The target is the Pdu/cob regulatory protein PocR of Enterobacteriaceae.

Target sequence: MTVKMKKALRYIDAHLSDDLRLEDVASHVYLSPYYFSKLFKKYQGIGFNAWVNRQRMVSARELLCHSGWSIASIARNLGFSQTSYFCKVFRQTYQITPQAYRQQINESSRPPSI

Starting nanobody, numbered sequentially along the chain: QLQLVESGGGLVQPGGSLRLSCEASGFIGGSETNYWYRQAPGKQRELVAFIRETGRKAYADSVKGRFTISRDNAKNTVYLQMNSLRPEDTAIYYCAKGYGDILSLELYWGKGTPVTVSS

Predicted structure:
């Protein structure tokens, strides 16, 4: 059971930019969608869709930190068709806008200018 | 101790191609993300592409469709295939590797390989 869950989490990461559906992941680990959904919530503590959105937000922080890519480009790379929705989900998740978060990281890691 | 060595840079005419390689020696624990960055003279270093150990890839808009990142796990090597090169692609190209998990903010850097696109 733990092996199937590890495989599911790796599949989710590999397809995070795609239209990722619960039934696709369940099929990948040879489980019915219903049983997979119950098992996933039991082991991860939250439902599949909430987990996927959280992982997309984690990746968003990584890209904000490690890239100079526009907010729109980051949103597209994480499967969001609308940048405004991405920003809304990010703010709801972290209580800060993507732009403000990037500004905060850049200021923290940049040497002071004289 | 992790070390990254880039190779494959050089001088190429516009429209040409280059294949950059990044060979890693040593080990960093946990999951890893491999990056290609570039820095043109007088500009800030920018992310060009990344590939996760799961195979998930992404590209900067400026290179999408022209550059391809890939990896060969048996050789512990990451590649950047650069096609349809333009003068604005001129930069020192650095590979980098993310330390630890996906939330890691620290990167290990190679020394860079220069690429010049000029007639």
């Amino acid at each position: 059971m733990t092996v199937k869950m590890k495989k599911a989490l790796r599949y989710i990461d590999a397809h995070l930019s795609d239209d990722l559906r619960l039934e696709d992941v369940a099929s990948h680990v040879y489980l019915s969608p219903y049983y997979f959904s119950k098992l996933f919530k039991k082991y991860q503590g939250i439902g599949f869709n909430a987990w996927v959105n959280r992982q997309r937000m984690v990746s968003a922080r990584e890209l904000l930190c490690h890239s100079g890519w526009s907010i729109a480009s980051i949103a597209r790379n994480l499967g969001f068709s609308q940048t405004s929705y991405f920003c809304k989900v990010f703010r709801q998740t972290y209580q800060i806008t993507p732009q403000a978060y990037r500004q905060q990281i850049n200021e923290s890691s940049r040497p002071p200018s004289i | 101790q992790l070390q990254l060595v880039e190779s494959g840079g050089g001088l190429v005419q516009p429209g040409g191609s280059l294949r950059l390689s990044c060979e890693a020696s040593g080990f960093i624990g946990g999951s890893e993300t491999n990056y290609w960055y570039r820095q043109a003279p007088g500009k800030q270093r920018e992310l060009v592409a990344f590939i996760r150990e799961t195979g998930r890839k992404a590209y900067a808009d400026s290179v999408k469709g022209r550059f391809t990142i890939s990896r060969d796990n048996a050789k512990n090597t990451v590649y950047l295939q650069m096609n349809s090169l333009r003068p604005e692609d001129t930069a020192i190209y650095y590979c980098a590797k993310g330390y630890g998990d996906i939330l890691s903010l620290e990167l290990y850097w190679g020394k860079g390989t220069p690429v010049t696109v000029s007639s």

Every structure and binding outcome described here is computed, not measured.

## Trial 1: R56Y and A58W

What happens when the binder's CDR2 takes two aromatics, R56Y and A58W?

Prediction: Binding is much weaker than for the starting design, which remains the parent. There, R56 bonds with target D13 and S59, and A58 rests against target W69. The variant cannot be placed reliably, so neither change can be singled out.

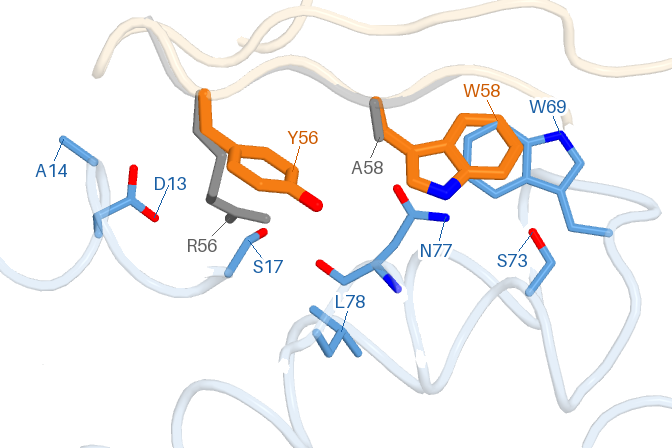
R56Y and A58W overlaid on the parent's pose near target D13, W69 and N77, with old side chains gray, new ones orange and target residues blue. Only one of the repeated predictions is pictured each time, with dashes for its possible hydrogen bonds; the text counts only contacts that most of the models share.

## Trial 2: T33Y and A58F

What about A58F paired with T33Y in CDR1?

Prediction: The pair is predicted to weaken binding greatly. Y33 packs against target E62, which threonine only grazes, and F58 reaches beyond target W69 to S59, L63 and L78. However, binder Y35 and R52 lose their bonds to target E62 and D13, respectively. The added bulk may displace these polar partners.

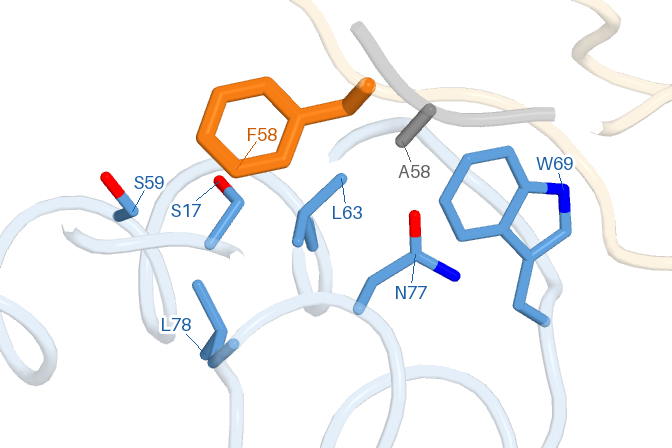
A58F among target S59, L63, W69 and L78.

## Trial 3: T54V

Does it matter if T54V swaps a CDR2 hydroxyl for a methyl?

Prediction: Computed affinity falls sharply. Valine still touches target D13 and A14 but cannot make threonine's hydrogen bond to D13, and binder E53 loses its salt bridge to target R10. Since the two side chains are similar in shape, the hydroxyl is probably what counts.

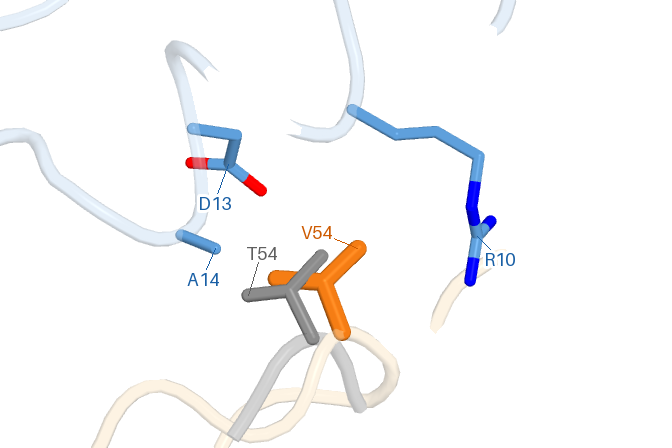
T54V beside target R10, D13 and A14.

## Trial 4: F50N

How does the design respond when F50N replaces a CDR2 ring with a small amide?

Prediction: Modelled binding is stronger, and F50N is carried forward. F50 lies against target L63 and W69, whereas N50 only brushes L63. Elsewhere, binder A58 and the Y59 backbone now engage target N77, and the backbone of binder I102 bonds to target H66. Removing the ring may let the surrounding surface settle closer.

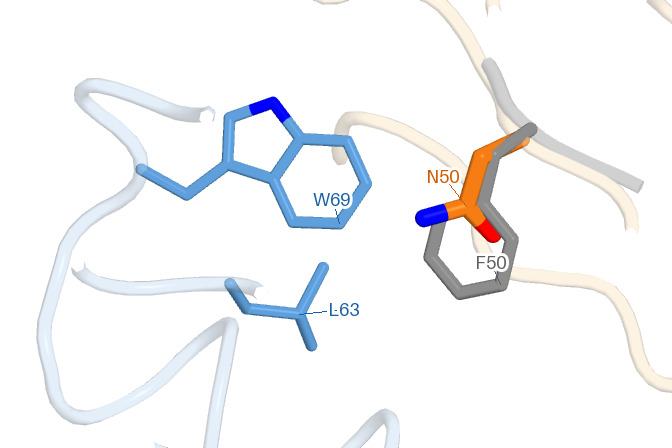
F50N facing target L63 and W69.

## Trial 5: G29F and L105G

What follows from G29F in CDR1 together with L105G in CDR3?

Prediction: Expected affinity falls. Position 29 makes no lasting target contact in either form. L105 sits against target C65 and I105, while glycine merely skims C65 and H66, and two CDR3 backbone bonds to target H66 disappear. Lost packing and a looser loop are plausible causes, though neither change is tested alone.

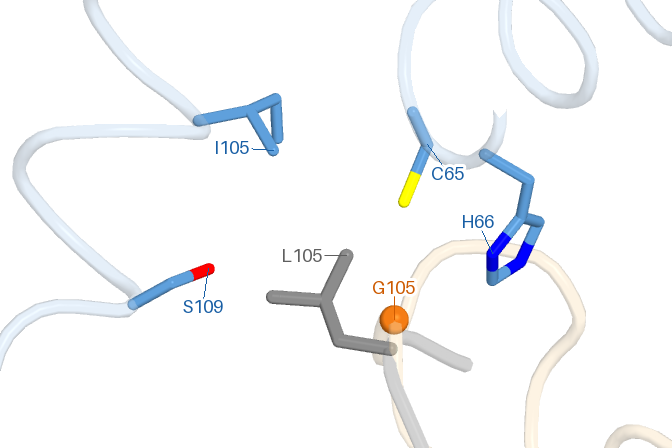
L105G near target C65, H66 and I105.

## Trial 6: Y59F and Y99P

Suppose two binder tyrosines go at once, through Y59F and Y99P: which way does binding move?

Prediction: These changes are predicted to strengthen binding, and both join the parent. Position 59 keeps its backbone hydrogen bond to target N77, and position 99 has no steady partner before or after. Proline might stiffen CDR3, but the contacts do not explain the gain or show which change supplies it.

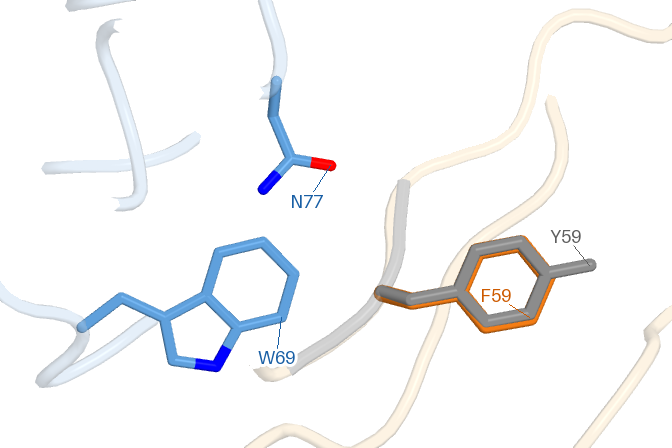
Y59F alongside target W69 and N77.

## Trial 7: E53R

What does reversing a CDR2 charge with E53R do?

Prediction: Binding is far weaker in the model. E53 forms a salt bridge with target R10, whereas arginine finds no stable partner and may be repelled. Its binder neighbours R52 and T54 also lose their bonds to target D13, suggesting that the disturbance spreads along the loop.

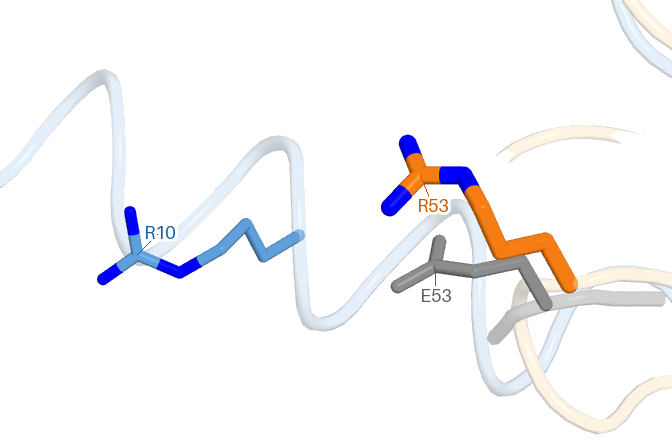
E53R and target R10.

## Trial 8: L107A

What if L107A trims a CDR3 leucine to a methyl group?

Prediction: Modelled affinity falls steeply. The parent's L107 leans on target H66, a residue that several other binder positions also hold. Alanine is presumably too short to do so, although the variant gives no dependable pose in which to check.

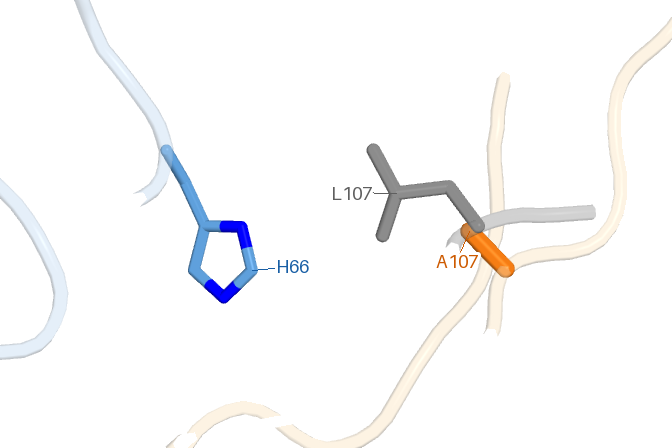
L107A and target H66.

## Trial 9: L107I

And L107I, which keeps the size but moves the branch?

Prediction: This too is predicted to weaken binding greatly. Isoleucine still meets target H66, and the only contact lost is between binder A58 and target N77. That hardly explains so large a drop, but leucine's exact shape may matter here.

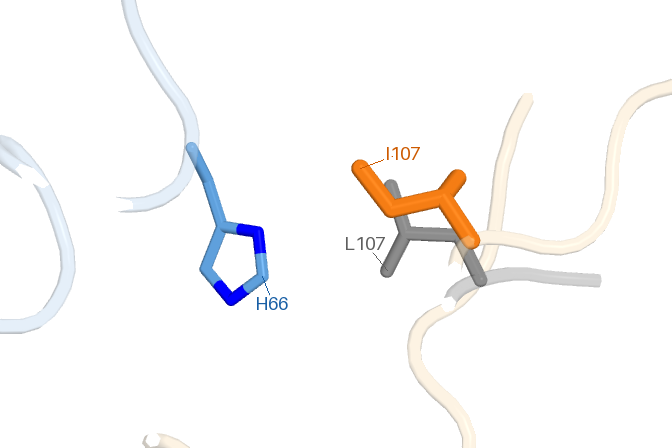
L107I next to target H66.

## Trial 10: L103N

How does a polar amide fare in CDR3, with L103N?

Prediction: Computed binding is weaker. Leucine packs against target R61, while asparagine instead hydrogen-bonds to target Y101. The salt bridges of binder R52 and E53 also go. Arginine has a long hydrocarbon stem beneath its charge, which may make a nonpolar neighbour more useful than the new bond.

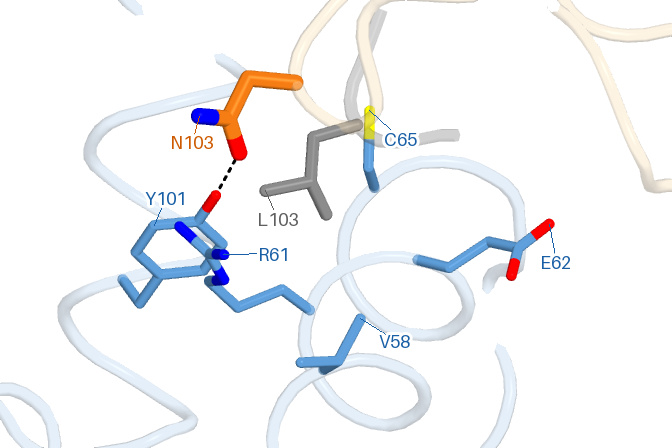
L103N near target R61 and Y101.

## Trial 11: T54S

What happens when T54S keeps the binder's hydroxyl and drops the methyl?

Prediction: Expected affinity is essentially unchanged, and the parent keeps threonine. Serine preserves the hydrogen bond to target D13 and the packing with D13 and A14, supporting the idea that the hydroxyl matters most. The bridge from binder E53 to target R10 disappears at no evident cost.

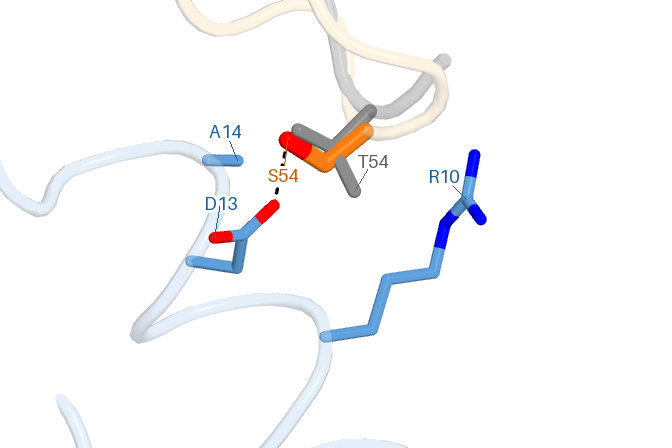
T54S beside target R10, D13 and A14.

## Trial 12: L103V

Where does L103V, smaller but still nonpolar, leave the binder?

Prediction: The change is predicted to weaken binding. Valine retains contact with target R61, but binder E53 and T54 lose touch with target R10 and A14, respectively. Hydrophobicity alone seems insufficient, and leucine's extra reach may help seat the binder.

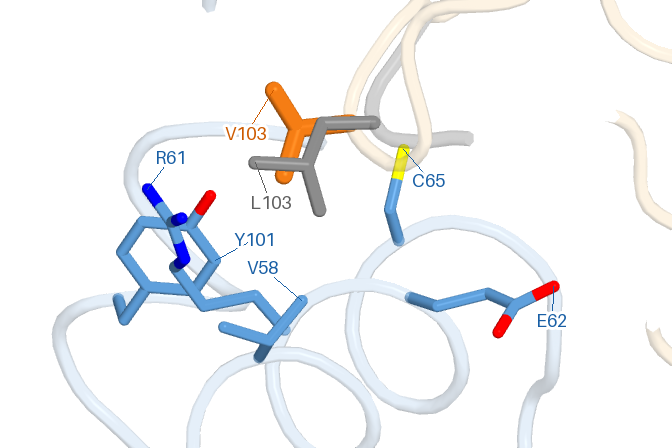
L103V near target V58, R61 and C65.

## Trial 13: L103D

What about a negative charge at the same position, L103D?

Prediction: Affinity again falls in the model. Aspartate trades leucine's packing for a salt bridge with target R61 and a hydrogen bond to target Y101, while several CDR2 contacts slip. The new bonds may not repay the cost of stripping water from a carboxylate.

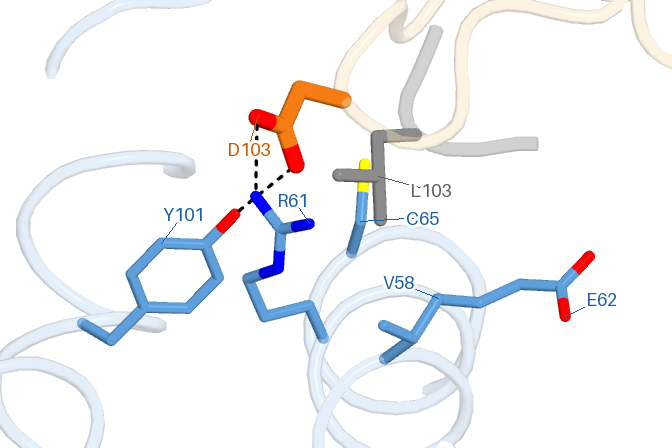
L103D with target R61, E62 and Y101.

## Trial 14: T54H

How does CDR2 take an imidazole ring, through T54H?

Prediction: Weaker binding is expected. Histidine touches target D13 but gives up threonine's hydrogen bond to it and the contact with target A14. Binder R56 also loses its bonds to D13, so the ring may be too large for this polar cluster.

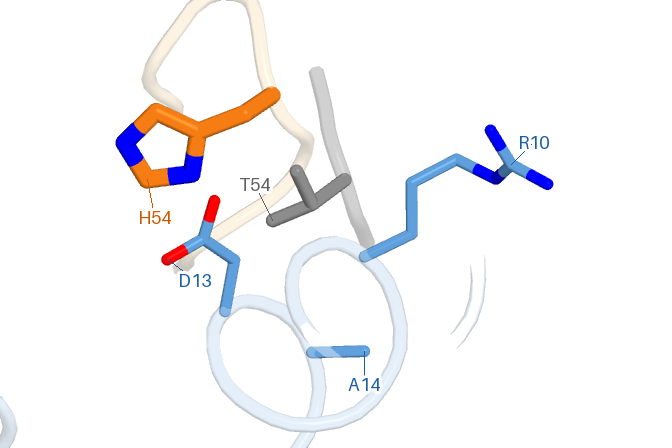
T54H beside target D13 and A14.

## Trial 15: T54N

And if T54N puts an amide there?

Prediction: Computed affinity falls a long way. Asparagine can donate hydrogen bonds, yet here it only rests against target D13, and binder R52 and R56 each lose a bond to that residue. Polarity apparently needs the geometry that threonine and serine provide.

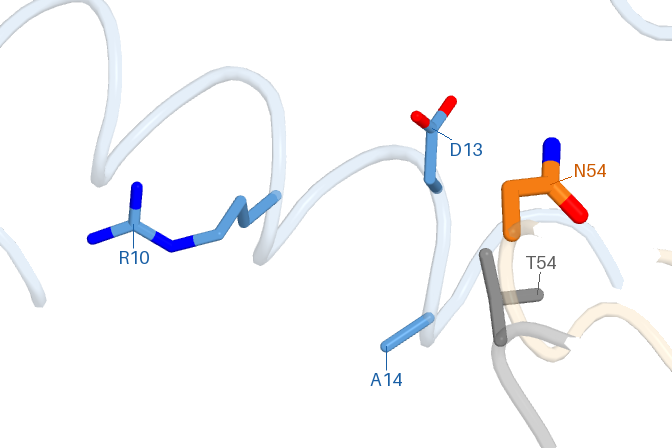
T54N beside target D13 and A14.

## Trial 16: I102M and L105S

What comes of changing CDR3 twice, with I102M and L105S?

Prediction: Together they are predicted to weaken binding substantially. I102 packs against target E62 and bonds through its backbone to target H66, while methionine only grazes both. Serine keeps none of leucine's contacts with target C65, I105 and S109. Either loss could loosen the loop's hold.

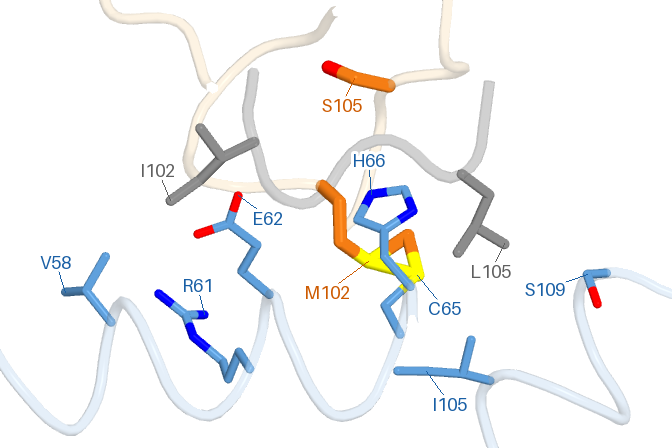
I102M and L105S across from target E62, C65, H66 and I105.

## Trial 17: E53N

What if E53N makes this CDR2 position neutral?

Prediction: Modelled binding is weaker, though the drop is smaller than with E53R. The salt bridge to target R10 goes, and asparagine has no lasting contact. Since T54S sheds that bridge harmlessly, the order of acidic, neutral, then basic may reflect a broader charge preference near R10.

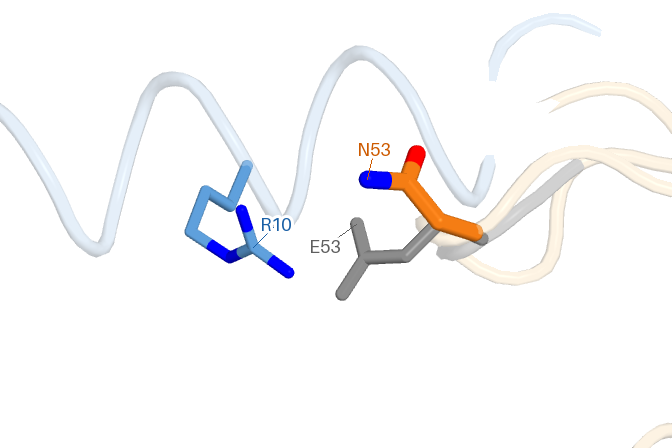
E53N and target R10.

## Trial 18: R56Y

What does R56Y do to the current parent on its own?

Prediction: Computed affinity rises, and the change is kept. Arginine bonds to target D13 and S59, whereas tyrosine lies against target L16, S17 and L78 and hydrogen-bonds to the target's N77 backbone. Binder R52 leaves target D13 and picks up S59, binder T54 now bonds to the D13 backbone, and binder E53 loses its salt bridge.

A ring with a polar tip seems to suit this partly nonpolar patch. That casts suspicion on A58W in trial 1, although the parent there is different.

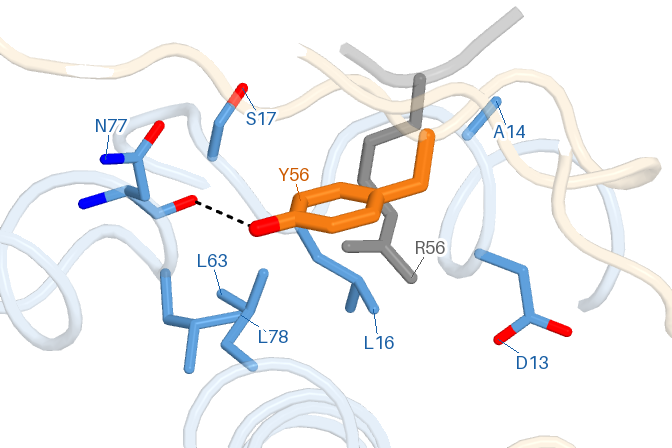
R56Y among target D13, L16, S17, N77 and L78.

## What the target wants

The best design in the series carries F50N, R56Y, Y59F and Y99P, and its predicted binding is far stronger than the start's.

Final sequence: QLQLVESGGGLVQPGGSLRLSCEASGFIGGSETNYWYRQAPGKQRELVANIRETGYKAFADSVKGRFTISRDNAKNTVYLQMNSLRPEDTAIYYCAKGPGDILSLELYWGKGTPVTVSS

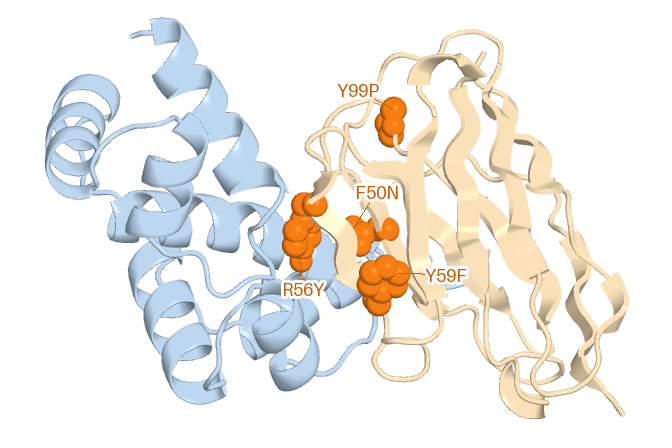
The whole final complex, with the target pale blue, the binder pale orange and side chains that differ from the start as orange spheres.

Around target R61, C65 and H66, the predictions favor a nonpolar CDR3. Leucine beats every replacement tried at binder positions 103 and 107, while the case for I102 and L105 rests on paired changes. Binder Y35, Y37 and the backbones of I102 and S104 all hydrogen-bond to target H66. In the framework, L47 and A60 cover target W69, and D61 pairs with target R76, though these positions are untested.

In CDR2, the predictions favor asparagine over phenylalanine at 50, tyrosine at 56 and, at least while R56 is present, an acid at 53 and a small hydroxyl side chain at 54. F59 and P99 are supported only as a pair. The predictions argue against a positive charge at 53, against shortening the CDR3 leucines and, less certainly, against a large aromatic at 58.